Interviewer: A leucine sits between a proline and a methionine in a greasy loop of our target, a metal-dependent hydrolase from Planctomycetota.

The target is: MIDVNVNLSRWPFRRLPYDETPRLIEKLLASGITEAWAGSFDGLLHQDVAGVNARLTAECRSSGGLLKPVGTIHPLLPDWEDDVRRCGEQYGMHAIRLNPNYHGYRLDDPVCDQLLDLAAERQLVVQVALKMEDVRTHHPLMKVPTVDVAPLEALVRRHPQARLVILNGSGTVTSAAAANLTTLGPVYFDISHAEQVGALEQLVKVVPHERLLFGSHFPFFNLESALLKFRESELGGAVTSAIQSGNAKTLMGKK

The starting binder, a nanobody, is: QVQLQESGGGLVQAGGSLRLSCAASGRTSGILVYGWFRQAPGKEREFVAAIFVFSNVANYADSVKGRFTISRDNAKNTVYLQMNSLKPEDTAVYYCAALARPDDELAEIYWGQGTQVTVSS

In silico complex, binder last:
Amino acid sequence: MIDVNVNLSRWPFRRLPYDETPRLIEKLLASGITEAWAGSFDGLLHQDVAGVNARLTAECRSSGGLLKPVGTIHPLLPDWEDDVRRCGEQYGMHAIRLNPNYHGYRLDDPVCDQLLDLAAERQLVVQVALKMEDVRTHHPLMKVPTVDVAPLEALVRRHPQARLVILNGSGTVTSAAAANLTTLGPVYFDISHAEQVGALEQLVKVVPHERLLFGSHFPFFNLESALLKFRESELGGAVTSAIQSGNAKTLMGKK
Amino acid sequence: QVQLQESGGGLVQAGGSLRLSCAASGRTSGILVYGWFRQAPGKEREFVAAIFVFSNVANYADSVKGRFTISRDNAKNTVYLQMNSLKPEDTAVYYCAALARPDDELAEIYWGQGTQVTVSS
């Protein structure tokens, strides 16, 4: 099973379970995860993004192939283009992760177009995390609004070759809007925020299941709860297998 | 430890403007967010505005949006609150706050002593 939405390092505003990488690795392995795409919480608030990506790469290399690093790109920093190049060329990453709401830009900012072009040149998947925590749990000084998705359709239309993963998008991108986006380009959605009983069954009725990815948002969310979504859903074995691993392999150009 | 010192409070007529300043000292390198809160007599302290150090993203309480602007000067470790179109209901003690990780793994909030703002009708 491939988990496309994992976070390493410590959340600065409260202690999360499994916020030490060795303990997180043990939990993932015990749960049947064989590959996890791991970003770093450090990429949200640190100005030294190059240092964050170097440390993330080193941690993932020590995981025996379980953890695949997803580099942070902050495109308003002076050297951000070199960060994209390092992620793709020096570290051999398959993906980068964007946090527009923490980094102070909108999806209609021209820098997003430049970033998607640079990522496409290096065959990088681009993850866009629409939020990290629920607005009701924000620290009073860290009220970070969810990413405004109104510009997202136009962005996809300008970059129909860009391989995009929308993380944490349930409740922000409607199922109908998500289905429409999948017709405009290779756009995928994780299921981390599809939390109600039967939510996954309803989602696959509207969004092509080939465009859905298993993503746990671990360690923010409980990993057992993320896995329970499949047991509570009346999906066919082929659909379950696609969401759990096959779609992520297709996204990366594997079989 | 982070120490915060507010200045610029005072008496102003409704419709007027006032600019608050907050100077940070001590272990300022760990500051993630600067903010302003206010407390009117007999009420709880309420959020006014915050600015993120790394992105300069600013967030505002609904009651002050369009009237107040938070900004900062990196070189001086100073945050500002420009308050325009002031109303009597803006009368409060205004507190500077910083969310920082100077020594350890969890962020802590640090408070200034407060500065009085009084808006007369």
């Amino acid at each position: 099973m491939i988990d496309v939405n994992v976070n390493l390092s410590r959340w600065p505003f409260r202690r999360l379970p499994y916020d030490e990488t060795p303990r997180l690795i043990e939990k993932l392995l015990a749960s049947g995860i064989t590959e996890a795409w791991a970003g770093s919480f450090d990429g949200l608030l640190h100005q030294d993004v190059a240092g964050v990506n170097a440390r993330l790469t080193a941690e993932c290399r020590s995981s025996g192939g379980l953890l695949k690093p997803v580099g942070t790109i902050h495109p308003l920093l002076p050297d951000w283009e070199d960060d994209v190049r390092r992620c793709g060329e020096q570290y051999g990453m398959h993906a980068i992760r964007l946090n527009p709401n923490y980094h102070g830009y909108r999806l209609d900012d021209p820098v997003c177009d430049q970033l998607l072009d640079l990522a496409a040149e290096r065959q990088l998947v681009v993850q866009v995390a629409l939020k990290m925590e629920d607005v009701r749990t924000h620290h009073p000084l860290m009220k970070v609004p969810t990413v405004d998705v109104a510009p997202l359709e136009a962005l996809v239309r300008r970059h129909p070759q860009a391989r995009l993963v929308i993380l944490n998008g349930s409740g922000t991108v409607t199922s109908a809007a998500a289905a429409n986006l999948t017709t405009l380009g290779p756009v995928y959605f994780d299921i981390s925020h599809a939390e109600q009983v039967g939510a996954l069954e309803q989602l696959v009725k509207v969004v092509p299941h080939e465009r859905l990815l298993f993503g746990s948002h671990f360690p923010f969310f409980n990993l057992e709860s993320a896995l329970l979504k499949f047991r509570e859903s009346e999906l066919g074995g082929a659909v379950t297998s696609a969401i759990q691993s096959g779609n992520a392999k297709t996204l990366m150009g594997k079989k | 430890q982070v120490q915060l010192q507010e200045s610029g409070g005072g008496l102003v007529q409704a419709g007027g403007s006032l600019r608050l300043s907050c100077a940070a000292s001590g272990r300022t390198s760990g500051i993630l967010v600067y903010g302003w809160f206010r407390q009117a007599p007999g009420k709880e302290r309420e959020f006014v505005a915050a600015i993120f150090v790394f992105s300069n993203v600013a967030n505002y309480a609904d009651s002050v949006k369009g009237r107040f602007t938070i900004s900062r000067d990196n070189a001086k470790n100073t945050v500002y609150l420009q308050m325009n179109s002031l109303k009597p209901e803006d009368t409060a003690v205004y507190y500077c706050a910083a969310l920082a990780r100077p020594d350890d793994e969890l962020a802590e909030i640090y408070w200034g002593q407060g500065t009085q703002v009084t808006v007369s009708s």

Counting sequentially along each chain, with no antibody numbering scheme, that leucine is L141. What can we know about binding there?

Designer: Only what computation suggests, since every structure and outcome here is predicted and none is measured. Each mutant is compared with the parent, the best design so far.

Interviewer: Should G35S/F52T/N59A, in the binder's CDR1 and CDR2, bind worse than the starting design?

Designer: Yes, it is predicted to be worse. Neither design has a reliable placement on the target, so contacts cannot explain it, and no single mutation can be blamed.

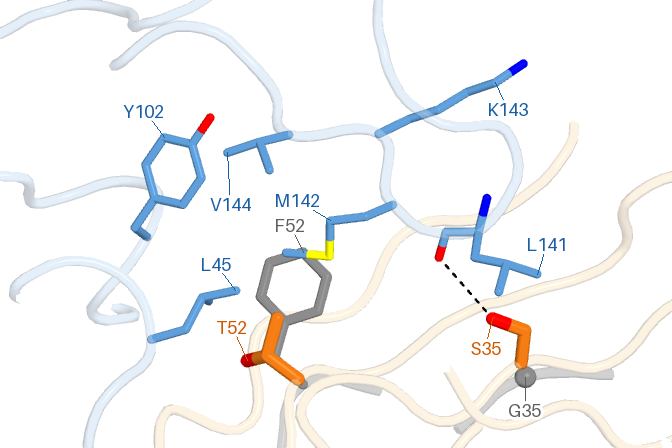
F52T and G35S near target Y102, L141 and M142, with old side chains gray, new ones orange and target residues blue. Each close-up shows one of several predicted models, with close polar atoms joined by dashes; the discussion ignores those that don't recur across predictions.

Interviewer: Is A107L, in CDR3, harmful or helpful?

Designer: Harmful, by prediction. With the bulkier side chain the binder still finds no settled position, leaving the cause unclear.

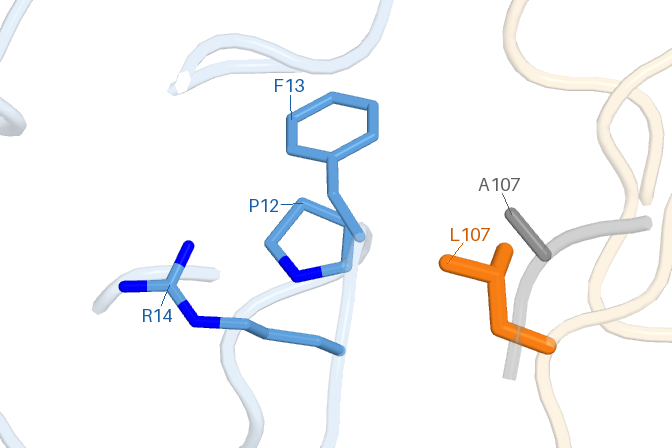
A107L with target P12, F13 and R14.

Interviewer: Does L99F, also in CDR3, make a weaker binder?

Designer: Yes, a weaker one is expected. The docking is uncertain with either leucine or the aromatic ring, so I have no contacts to compare.

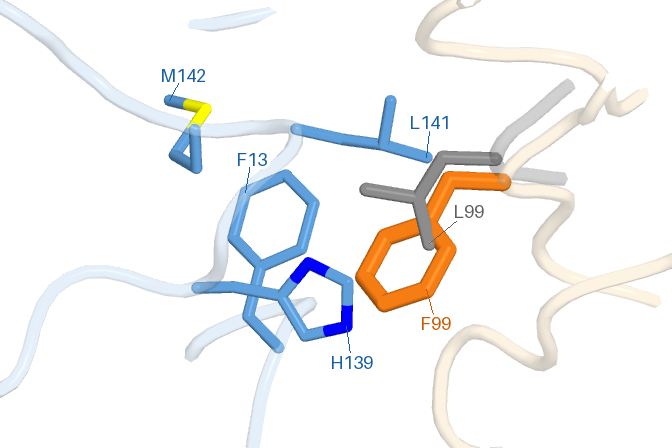
L99F with target F13, H139, L141 and M142.

Interviewer: How would you classify I109E, in the same loop?

Designer: As strongly affinity-enhancing in the prediction. The binder now takes a defined position, with E109 lying against target H139 and hydrogen-bonding to it. A carboxylate can accept a hydrogen bond from histidine, as isoleucine cannot, which may help anchor the loop. This mutant becomes the parent.

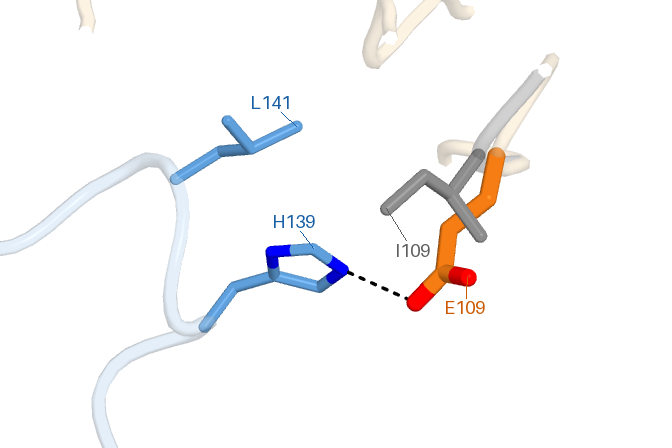
I109E with target H139 and L141.

Interviewer: Should F54L, in CDR2, bind worse than that parent?

Designer: Yes, the prediction is worse. F54 rests against target L45, Y102 and M142, and its backbone hydrogen-bonds to H74. Leucine keeps L45 but otherwise lies against H46, Q47 and H74, without that bond. Binder E105 gains a salt bridge to target R10, yet the broad aromatic ring seems to be worth more.

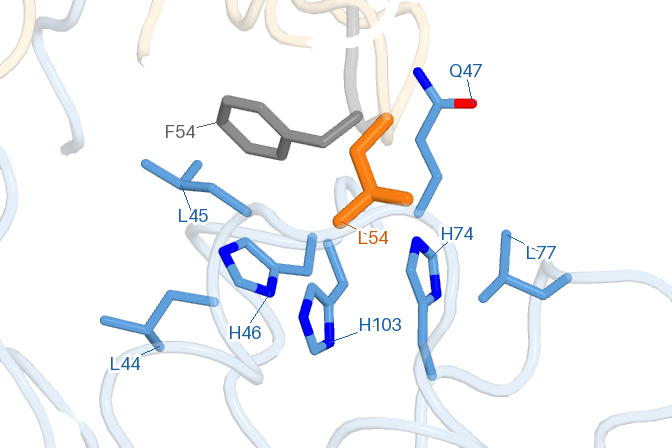
F54L with target L45, H46, Q47 and H74.

Interviewer: Does the neighboring V53Q help or harm?

Designer: It helps predicted binding, and we carry it forward. The contacts do not say why. The backbone of V53 hydrogen-bonds to target Q47, whereas Q53 has no lasting contact. Binder F54 also leaves target Y102, and binder V57 leaves target G104.

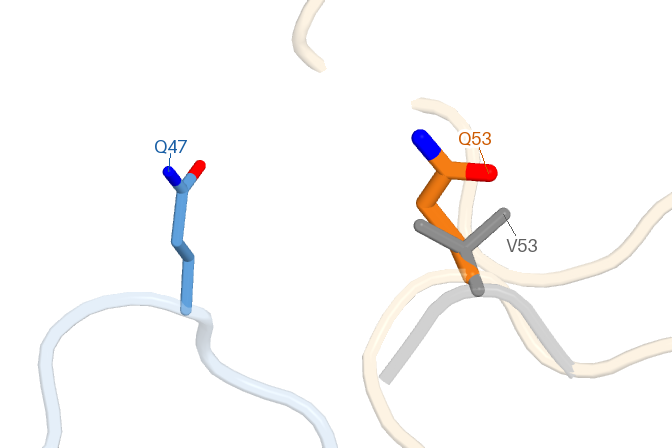
V53Q with target Q47.

Interviewer: Is the binder weaker with F52V?

Designer: Much weaker, as modelled. F52 in CDR2 covers target M142 and V144, while valine reaches only M142. Binder V33 also loses M142, and binder F54 loses target L45. A short side chain probably leaves a gap that loosens its neighbors.

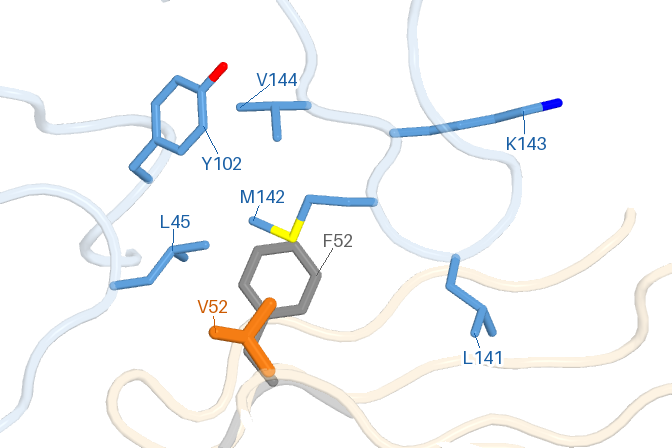
F52V with target M142, V144 and their neighbors.

Interviewer: Is P102D, in CDR3, enhancing, reducing or neutral?

Designer: It reduces predicted affinity. Neither residue touches the target consistently. Elsewhere, target L45 exchanges binder F54 for F52, and binder D104 comes against target R10. Proline's stiffness may help shape the loop, but the contacts leave that open.

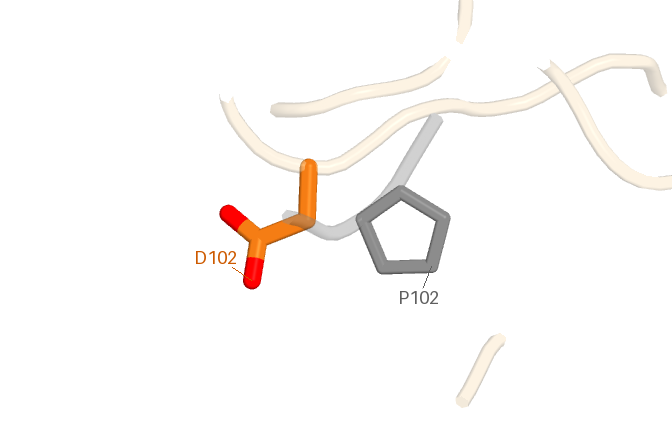
P102D, with no target residue close enough to be drawn.

Interviewer: Should L32F/Y34M/F52R, across CDR1 and CDR2, bind worse than the parent?

Designer: No, it should bind better, and it becomes the parent. F32 keeps the leucine's contacts with target F13 and L45 and adds M142. Position 34 only grazes target L141, before and after. R52 gives up V144 but keeps M142 and hydrogen-bonds to the target backbone at N101, Y102 and K143. Arginine suits such a spot, with a greasy stem and a tip that donates hydrogen bonds.

Elsewhere, binder V57 regains target G104, and binder E105 pairs with target R10. On the other hand, binder F54 leaves target L45, binder S55 loses its hold on target Y102 and H103, and binder D104 nears the like-charged target D42. The credit belongs to the three mutations as a group.

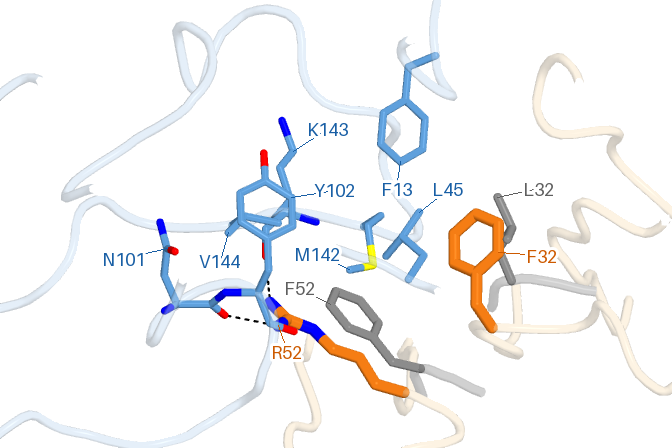
F52R and L32F with target F13, L45, N101, Y102, M142 and K143.

Interviewer: Is S55V, in CDR2, harmful or helpful?

Designer: Neither; it is predicted to be roughly neutral, so the parent stays. Serine just brushes target H103 and G104, while valine sits against H103. However, binder R52 loses its bonds to target N101 and K143, and binder V57 loses target G104. The gain and losses may cancel.

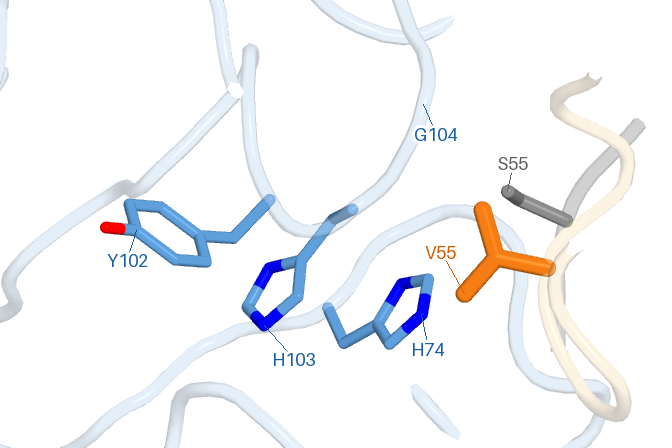
S55V with target H103, G104 and their neighbors.

Interviewer: Does G35R, in CDR1, weaken binding?

Designer: Yes, greatly, in the prediction. The glycine lightly touches target L141, and with arginine the binder no longer docks convincingly. A long, charged side chain probably finds no room beside that leucine.

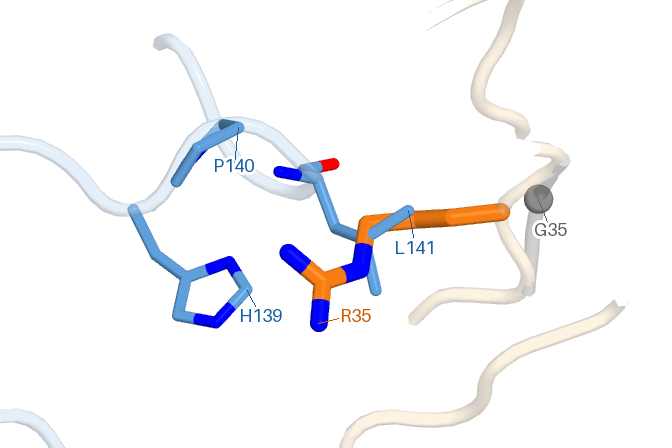
G35R, laid onto the parent's pose, with target H139, P140 and L141.

Interviewer: Where would you class F32Y?

Designer: As sharply affinity-reducing, by computation. Tyrosine keeps target F13 and L45 but loses M142. In CDR3, D104 loses its hydrogen bond to target H46, and A107 comes away from target F13. The added hydroxyl is likely a poor fit among these nonpolar side chains.

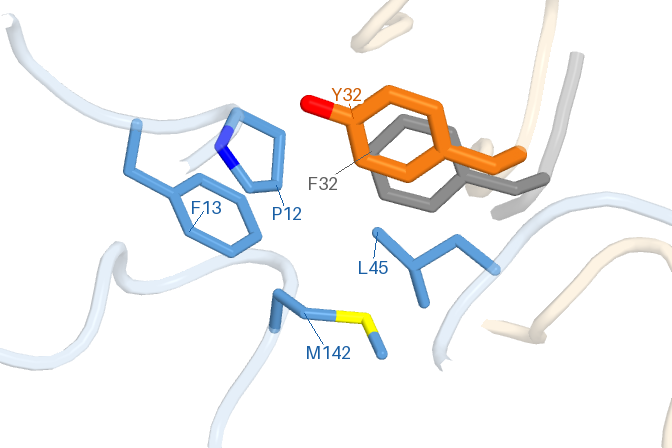
F32Y with target P12, F13, L45 and M142.

Interviewer: Should R52L bind worse than the parent?

Designer: Yes, worse is the expectation. Leucine still meets target M142, but its side chain cannot hydrogen-bond to the backbone of N101, Y102 or K143. Binder S55 recovers target Y102 and H103, while binder V57 loses target G104. Together with the valine result, this suggests that the position rewards reach, with a polar tip useful in this parent.

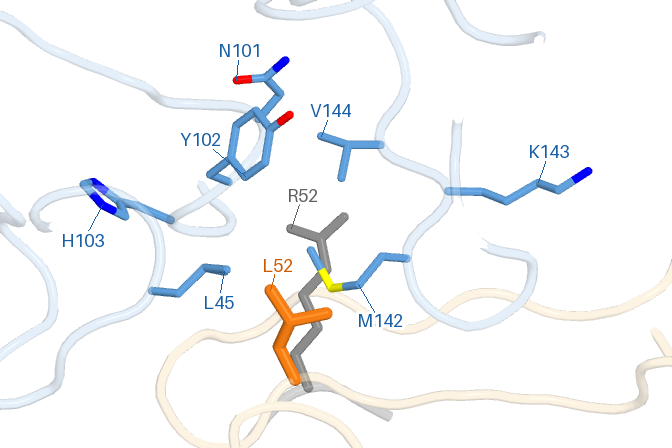
R52L with target N101, Y102, M142 and K143.

Interviewer: Is F54Y helpful or harmful?

Designer: Neither, as modelled, and we keep phenylalanine. In this parent the ring lies against target Q47. Tyrosine preserves that contact and adds a hydrogen bond to Q47, which may merely replace one with water. Unlike position 32, this spot appears to tolerate a hydroxyl.

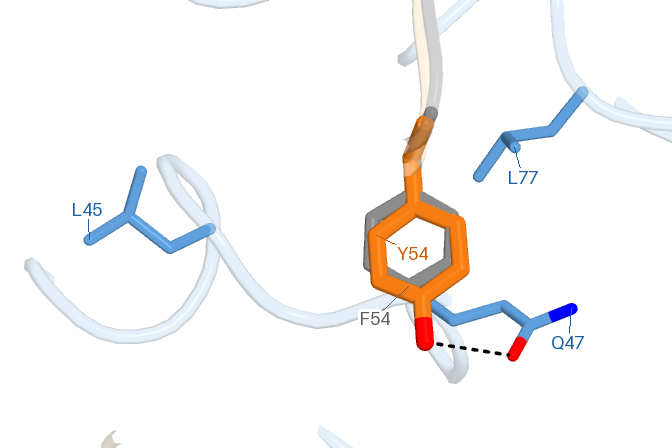
F54Y with target L45, Q47 and L77.

Interviewer: Does G35F make a weaker binder?

Designer: Yes, it is predicted to be far weaker. The ring presses on target L141, which glycine only skims, but the whole binder shifts. Its V33 loses target L141 and M142, and its F37 loses target P140. Since arginine also fares badly, bulk is the likely problem, and the glycine may leave space for L141.

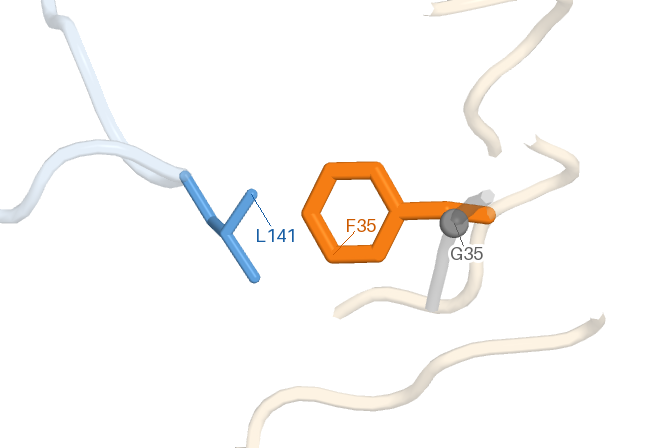
G35F with target L141.

Interviewer: How do you classify L99E?

Designer: As heavily affinity-reducing in the prediction. Binder L99 nestles against target H139 and L141, and with glutamate no dependable binding position remains. Burying a charge against L141 is probably costly. Phenylalanine also ranks worse here, though in the poorly docked starting design, so shape may matter too.

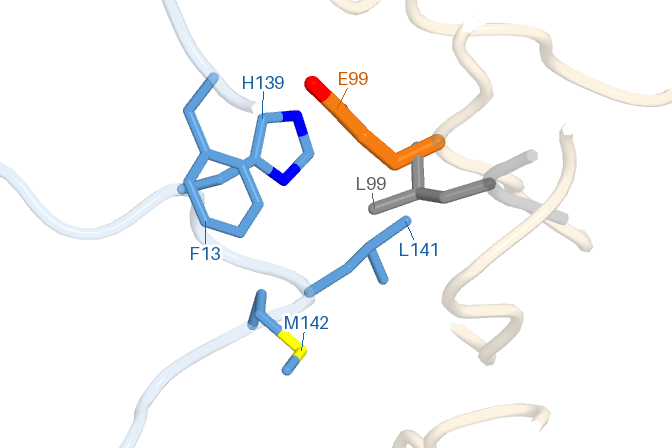
L99E with target F13, H139, L141 and M142.

Interviewer: Should V33F/A50S/S55N, in CDR1 and CDR2, bind worse than the parent?

Designer: Yes, it should be much worse. F33 touches target L141 and M142, as valine does. S50 keeps alanine's contact with L141 and adds a hydrogen bond to its backbone. N55 goes beyond serine's light touch, meeting target L76 and bonding to the H103 backbone.

Binder F47 and N59 come against target K143, and binder R52 against target G104. But binder F32 and R52 both lose target M142, and N59 loses its bond to the K143 backbone. Crowding around M142 is plausible, though I cannot single out a mutation.

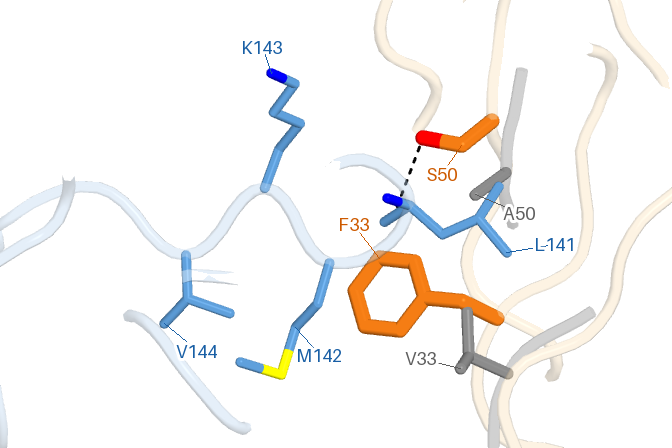
V33F and A50S with target L141, M142, K143 and V144.

Interviewer: Which design comes out best overall?

Designer: The one carrying L32F/Y34M/F52R/V53Q/I109E. It has a confidently modelled interface and is predicted to bind far better than the start.

Its sequence is: QVQLQESGGGLVQAGGSLRLSCAASGRTSGIFVMGWFRQAPGKEREFVAAIRQFSNVANYADSVKGRFTISRDNAKNTVYLQMNSLKPEDTAVYYCAALARPDDELAEEYWGQGTQVTVSS

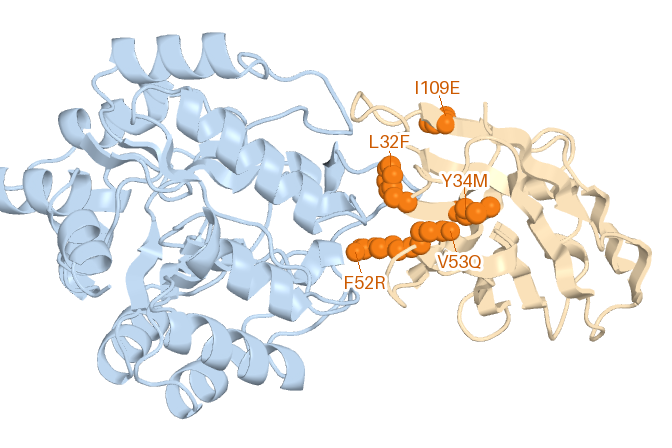
The whole final complex, with the target pale blue, the binder pale orange and side chains that differ from the start as orange spheres.

Interviewer: What does this target want from a binder?

Designer: The predictions favor a nonpolar cradle for target P140, L141 and M142, formed by binder V33, A50, L99 and framework residues F37 and F47, with glycine leaving room at 35. Binder F32 links M142 to target F13 and L45.

Around that core, they favor glutamate at binder 109 for target H139, arginine at 52 to reach the target backbone, and an aromatic ring at 54. Glutamine at 53 and proline at 102 are preferred without steady contacts. The modelled CDR3 also forms salt bridges from R101, D104 and E105 to target D42, R55 and R10, respectively, though no mutant tests them directly.

The predictions argue against bulk at binder 35, a negative charge at 99, a hydroxyl on the ring at 32, and shorter aliphatic side chains at 52. An added contact is not expected to pay if it unsettles the fit around target L141 and M142.